Biochemist: One arginine stands out on this adhesin, the only charged residue in a patch rich in asparagine, glutamine and serine. We have a nanobody to set against it, with both chains numbered sequentially.

The adhesin target is MSKRFTLAALAALPIAFASVGAQAQMARYCDGRIVANSFYSNVQSNGSRSSVPYFVQLQNQSGESIRYTVRFTAPHIIGAQNGSVVAHLASYQQVTVQLGQQNFNNPSGTGQLSQADMIRYTQVTCPR

The starting nanobody is EVQLVESGGGLVQAGGSLRLSCVASGIIDDDNYLAWYRQPPGNERDWVATIWDDITTYADSVKGRFTVSRDNAKNTLYLQMNSLEPEDTATYYCWDANRRIWGQGTLVTVSS

Modelled complex:
């Protein structure tokens, strides 16, 4: 049973074109042992209001299982990751983490965070 | 100060149904981001479902079987659980993300 949602709506350029060795690492954490391969969001709407959950796809680049926490410090986020939950990521595995959610009084999520914003506000820490 | 109290858990056979309630001691409304989580024995707490306004989202493992809803007049969040499976056995918690408070949980046990 997985906590992850892997649906991605990406902005300007499709990442699916990149080869395995050319996939951009959008951020590095824990001395490079964890990398973020993707930051994305999905807009969900009832026609007048919208909800925008934000996600990061993390990958363990090491040969060991890693304990990690996630903090998302962007303003106006409901349910933001705050570092209080320690999770595990097995060697070389990926996980999709919901960073938090932002709600809008418009149907399209106008005003949502960019990928650069998501990177700026995300911290991943690896406690022992 | 605001407390969340879950109820409605219990023992049920696979294929059965349960409805969980989470009563808040303060006002909840359409702007509250409310969620259900569950913690299977010996495991971490997993997200189950979220409601904000009339927008609902579900974990893949429960889509089509579980329905989250809210009654603002009663300050109550509900989780209707149908077609229960043994893998749904867990302590279920409600979460108010705006206030960052958890309920104390209600145990659901699904037997074969």
């Amino acid at each position: 049973m997985s906590k992850r949602f892997t649906l991605a709506a990406l902005a300007a350029l499709p990442i699916a074109f990149a080869s395995v060795g050319a996939q951009a690492q959008m951020a590095r954490y824990c001395d490079g042992r964890i990398v973020a391969n993707s930051f994305y969001s999905n807009v969900q709407s009832n026609g007048s209001r919208s909800s925008v959950p934000y996600f990061v796809q993390l990958q363990n680049q090491s040969g060991e299982s890693i304990r990690y926490t996630v903090r998302f410090t962007a303003p106006h986020i409901i349910g933001a990751q705050n570092g209080s939950v320690v999770a595990h990521l097995a060697s070389y595995q990926q996980v999709t983490v919901q960073l938090g959610q932002q709600n809008f009084n418009n149907p399209s999520g106008t005003g949502q965070l960019s990928q650069a914003d998501m990177i700026r506000y995300t911290q991943v820490t690896c406690p022992r | 100060e605001v407390q969340l109290v879950e109820s409605g858990g219990g023992l049920v056979q696979a294929g059965g149904s349960l409805r969980l309630s989470c009563v808040a001691s303060g006002i909840i409304d359409d702007d509250n981001y409310l969620a259900w989580y569950r913690q299977p024995p010996g495991n971490e707490r997993d997200w189950v479902a979220t409601i904000w306004d009339d927008i609902t989202t579900y974990a893949d493992s429960v889509k089509g079987r579980f329905t989250v809803s809210r009654d603002n007049a009663k300050n109550t969040l509900y989780l209707q659980m149908n077609s229960l499976e043994p893998e749904d056995t867990a302590t279920y918690y409600c979460w108010d993300a705006n206030r960052r408070i958890w309920g104390q949980g209600t145990l659901v046990t699904v037997s074969s």

Structural biologist: Every structure and outcome here is computed, and none is measured. The starting nanobody is our first reference, the best design so far, and each swap is made on the current reference and compared with it.

Biochemist: I'm worried that T57L, in the binder's CDR2, might wreck binding. Should I be?

Structural biologist: The starting nanobody has no reliable placement on the target, so T57 has no assignable partners. Binding is predicted to worsen. The leucine version cannot be placed either, which leaves the cause open.

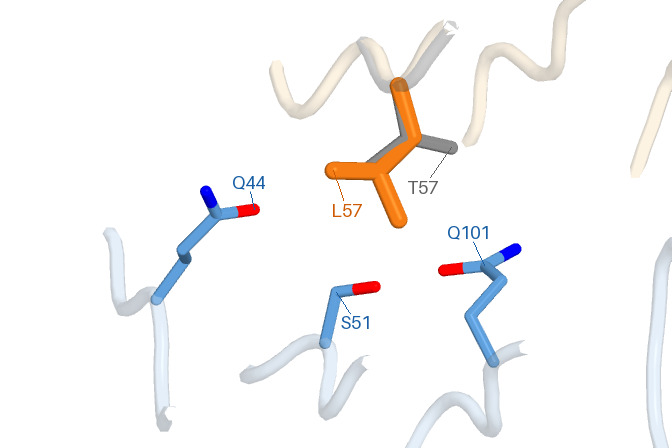
T57L near target Q44, S51 and Q101, with the old binder overlaid on the new pose, the old side chain gray, the new one orange and target residues blue. Throughout, dashed lines are the polar contacts of just the one model drawn; the discussion ignores those that don't recur across predictions.

Biochemist: If W52Y were made, also in CDR2, would binding suffer?

Structural biologist: W52's contacts are equally uncertain at this stage. Yes, binding is expected to suffer. Tyrosine offers a smaller ring, but without a trustworthy pose I can't say that is why.

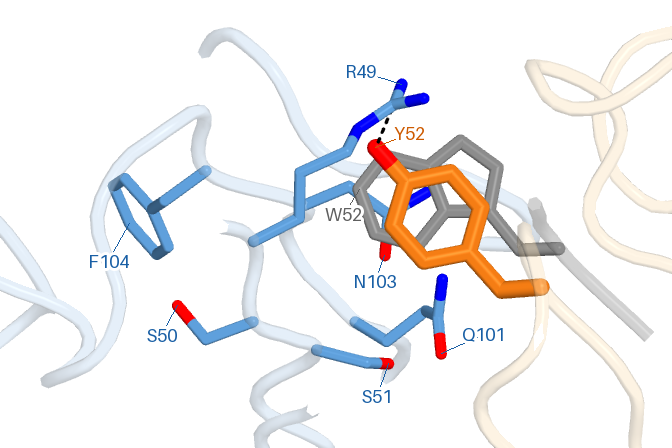
W52Y with target R49, N103 and F104 among its neighbors.

Biochemist: Help me understand how D53E, next door, affects recognition.

Structural biologist: D53 has no dependable contacts to go on. Predicted recognition suffers. Glutamate keeps the charge and adds a methylene, and the docking remains unresolved.

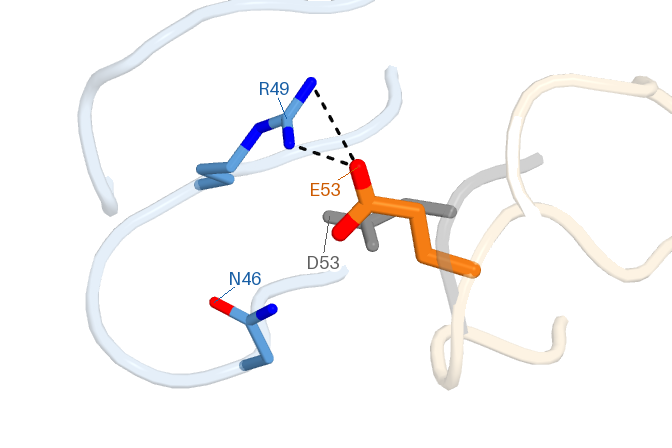
D53E beside target N46 and R49.

Biochemist: What consequence does W52E have for binding?

Structural biologist: We again start from the unplaced tryptophan. Modelled binding becomes weaker. An acid replaces the aromatic ring and no convincing pose emerges, so contacts can't explain the result.

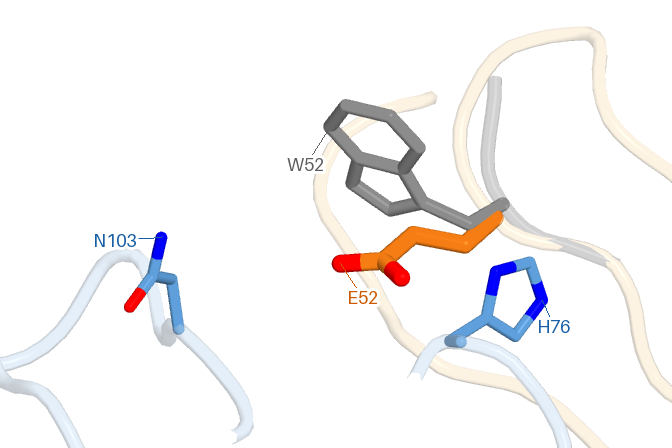
W52E near target H76 and N103, with the old binder overlaid on the new pose.

Biochemist: Tell me whether Y33I, in CDR1, gains or loses affinity.

Structural biologist: Y33 likewise has no established partner. The design gains predicted affinity and now adopts a credible pose, with I33 resting against the target's loop residue I78. A compact aliphatic side chain plausibly fits that hydrophobic spot better than a phenol. Y33I becomes the reference.

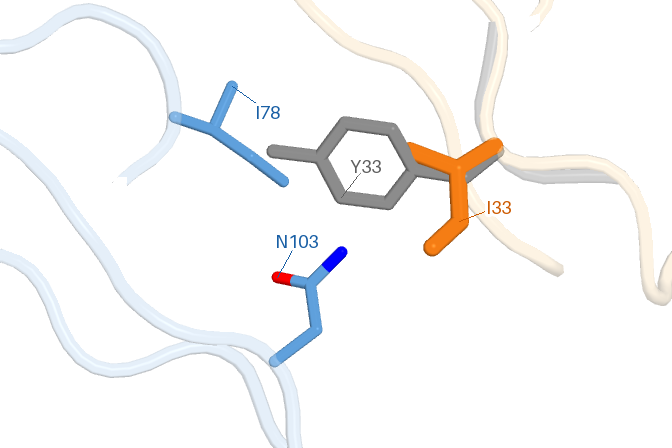
Y33I by target I78 and N103, with the old binder overlaid on the new pose.

Biochemist: With D31E in CDR1, does the binder become less sticky?

Structural biologist: D31 forms a salt bridge with that target arginine, R49. Yes, it is predicted to be less sticky. E31 keeps the bridge, so the contacts offer no explanation, though the longer, more flexible chain may be harder to accommodate.

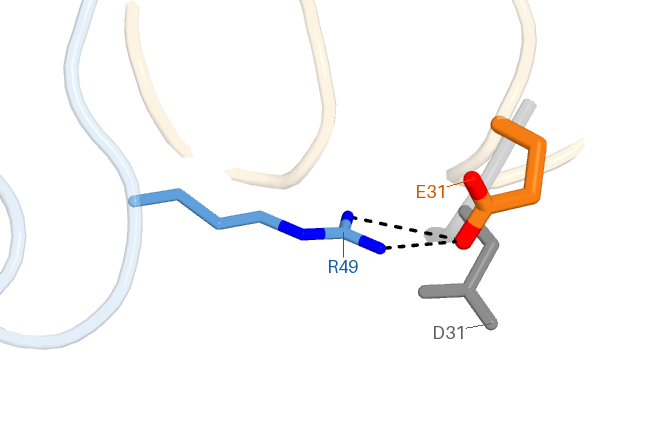
D31E beside target R49.

Biochemist: Should I worry about W52S?

Structural biologist: In the reference, W52 lies against target R49, N103, F104 and N105. Yes, binding is predicted to worsen sharply, and the pose becomes unreliable. Serine presumably cannot fill the space the broad indole ring covers.

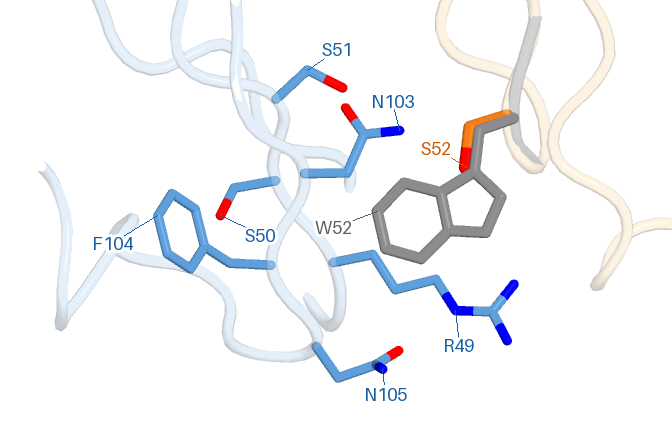
W52S overlaid on the earlier pose, with target R49, N103, F104 and N105.

Biochemist: Would binding suffer with T50M in CDR2?

Structural biologist: T50 touches target I78. No, predicted binding improves greatly. M50 still meets I78, while the binder's framework W47 gains contact with target Q101 and its T56 gains a backbone hydrogen bond to target Q44. The longer, pliable, nonpolar side chain may let the whole face seat better. The reference is now Y33I/T50M.

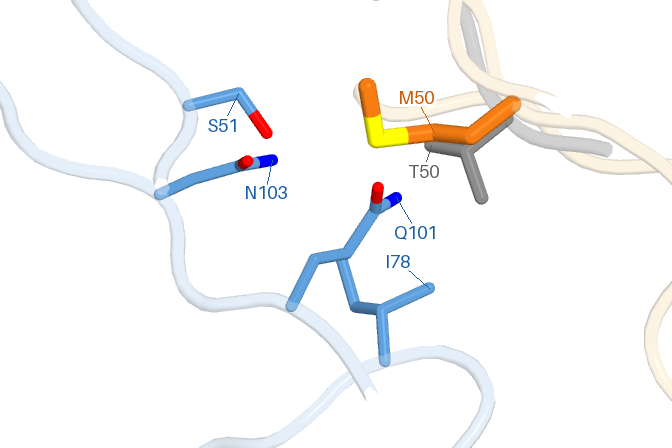
T50M among target S51, I78, Q101 and N103.

Biochemist: How does I55L, in the same loop, affect recognition?

Structural biologist: I55 nestles against target N46, R49 and S50. Computed recognition looks essentially the same. Leucine keeps those neighbors and also reaches Q44 and S45. Binder Y58 and D60 gain backbone hydrogen bonds to target Q98, while T56 loses its bond to Q44. The changes seem to balance, and I55 stays.

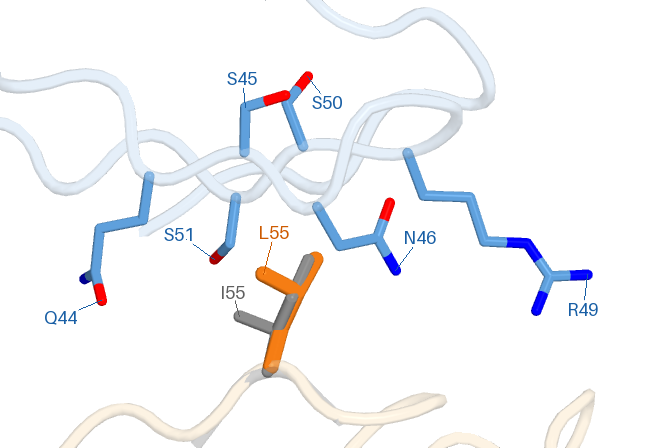
L55 of the I55L design along target Q44, S45, N46, R49 and S50.

Biochemist: What does D53N do to binding?

Structural biologist: D53 hydrogen bonds to target N46 and sits against R49, forming a salt bridge with it. Predicted binding becomes much weaker, and the placement is no longer trustworthy. Asparagine is nearly the same shape but neutral, so the charge probably matters. The earlier setback with glutamate tentatively suggests that length matters too.

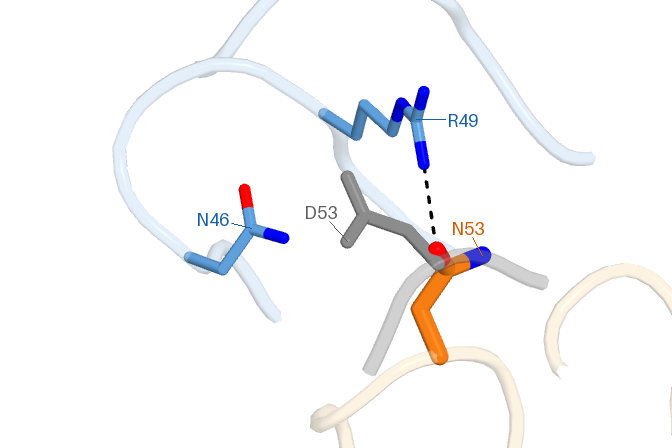
D53N beside target N46 and R49.

Biochemist: Does I33Y, restoring the tyrosine with M50 present, gain or lose affinity?

Structural biologist: I33 is in contact with target I78. The design loses a great deal of predicted affinity, along with any dependable pose. M50 evidently doesn't compensate, and the ring may be too bulky beside I78.

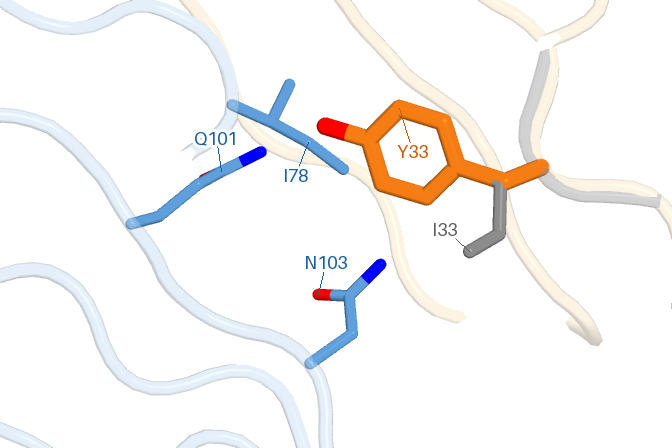
I33Y overlaid on the earlier pose, with target I78, Q101 and N103.

Biochemist: Is the binder less sticky with W52R?

Structural biologist: W52 still spans target R49 and the stretch from N103 to N105. Yes, it is expected to be far less sticky, and it cannot be docked convincingly. A positive charge beside R49 may hurt, but tyrosine, glutamate and serine also fare worse, so the likelier common cause is losing the large, flat indole.

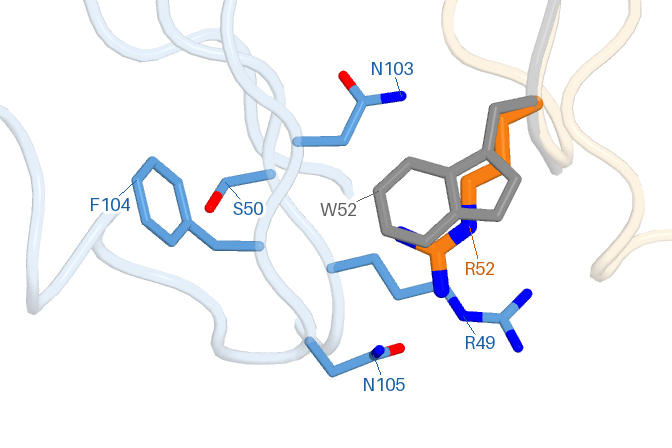
W52R overlaid on the earlier pose, with target R49, N103, F104 and N105.

Biochemist: I'm worried D31N might wreck binding. Should I be?

Structural biologist: D31 has its salt bridge to target R49. No, the swap is predicted to leave binding about where it is. N31 hydrogen bonds to R49 instead. Unlike position 53, this one seems content with a short polar side chain, charged or not. The reference keeps D31.

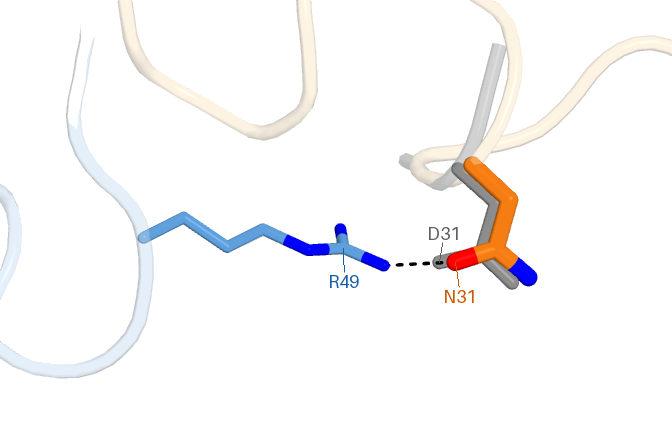
D31N beside target R49.

Biochemist: If T57N were made, would binding suffer?

Structural biologist: T57 now touches target Q101 and hydrogen bonds to it. No, modelled binding improves. N57 keeps those interactions and adds a hydrogen bond to Q98. Elsewhere, binder D46 hydrogen bonds to target N82, M50 reaches Q101, and Y58 makes a backbone hydrogen bond to Q98. An amide can both donate and accept hydrogen bonds, which probably suits these glutamines, whereas the leucine tried earlier can do neither. The reference becomes Y33I/T50M/T57N.

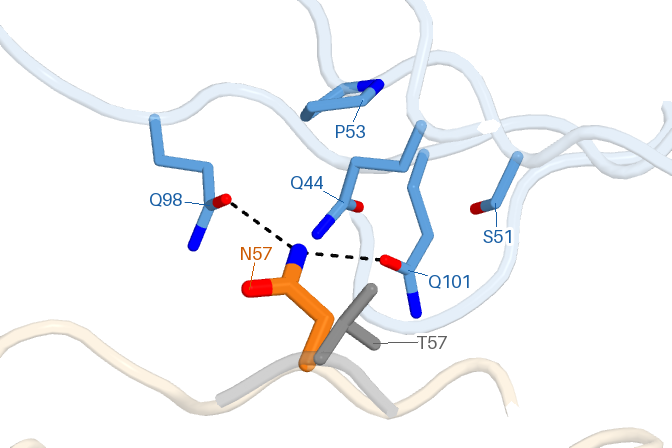
T57N with target Q98 and Q101 among its neighbors.

Biochemist: How does I33Y affect recognition on this reference?

Structural biologist: Here I33 lies against both target I78 and N103. Predicted recognition suffers badly. This time a pose survives, and Y33 touches the same residues. However, binder M50 loses contact with I78, D46 loses its hydrogen bond to N82, and D54 no longer rests against target N46. The ring may crowd M50 away and shift the interface, so a residue can keep its own contacts at its neighbors' expense.

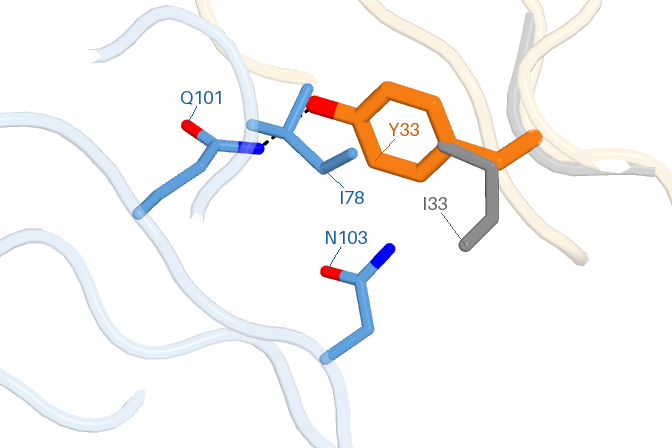
I33Y by target I78, Q101 and N103, with the old binder overlaid on the new pose.

Biochemist: What consequence does D54T, in CDR2, have?

Structural biologist: D54 rests against target N46 and hydrogen bonds to it. Predicted binding is essentially unchanged. Threonine keeps the hydrogen bond without the close packing, suggesting that a small polar group suffices. D54 stays.

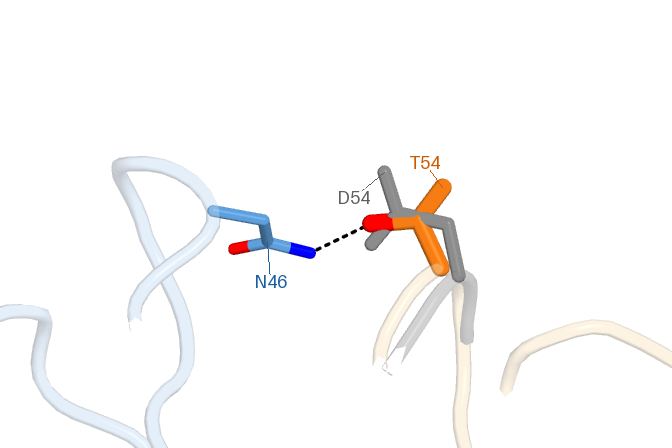
D54T beside target N46.

Biochemist: Tell me whether D31W gains or loses affinity.

Structural biologist: D31 is still paired with target R49 through its salt bridge. Predicted affinity falls steeply, and the pose becomes uncertain. Since neutral asparagine is tolerated, bulk is a likelier cause than lost charge, which also fits the decline with the longer glutamate.

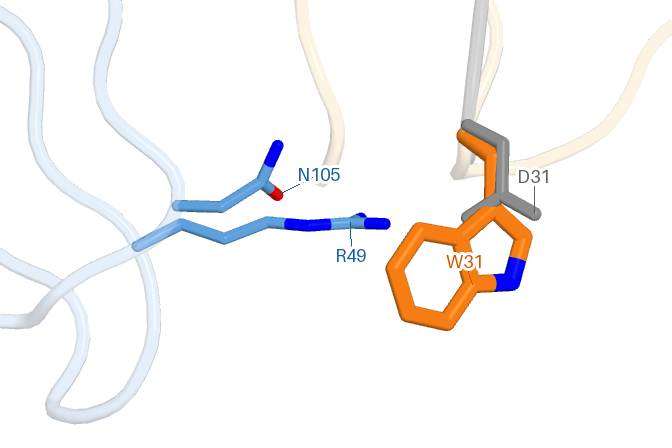
D31W overlaid on the earlier pose, with target R49 and N105.

Biochemist: Which design comes out best overall?

Structural biologist: Y33I/T50M/T57N, which is predicted to bind far better than the starting nanobody and has a confidently modelled interface.

Its sequence is EVQLVESGGGLVQAGGSLRLSCVASGIIDDDNILAWYRQPPGNERDWVAMIWDDITNYADSVKGRFTVSRDNAKNTLYLQMNSLEPEDTATYYCWDANRRIWGQGTLVTVSS

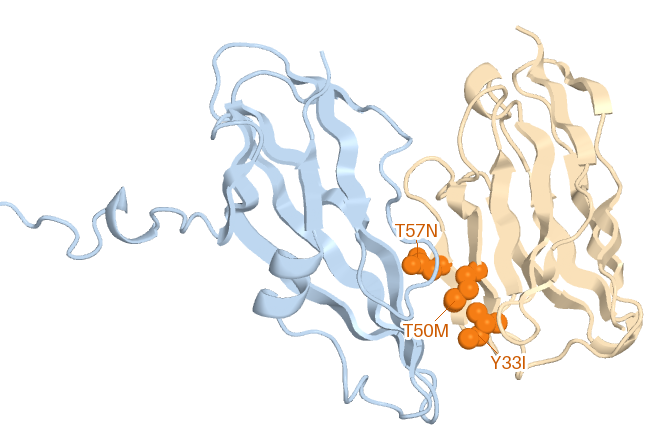
The whole final complex, with the target pale blue, the binder pale orange and the side chains changed by Y33I/T50M/T57N as orange spheres.

Biochemist: So what does this target want from a binder?

Structural biologist: The predictions favor an interface carried largely by CDR2, with help from CDR1. Around target R49, they favor tryptophan at binder position 52, reaching across to N103, F104 and N105, and aspartate at 53, engaging both R49 and N46. Position 31 suits a short polar residue, aspartate or asparagine. Position 54 accepts aspartate or threonine, and 55 isoleucine or leucine.

At target I78, they favor aliphatic side chains, isoleucine at binder 33 and methionine at 50. Facing target Q98 and Q101, they favor asparagine at 57. The binder's framework residues 44 to 47 also meet the target around I78, G79, N82, S84 and Q101, although no swap tests them.

The changes to avoid, according to these predictions, are tyrosine at 33, a longer or bulkier residue at 31, replacing W52, neutralizing D53 and, less certainly, lengthening D53 or putting leucine at 57.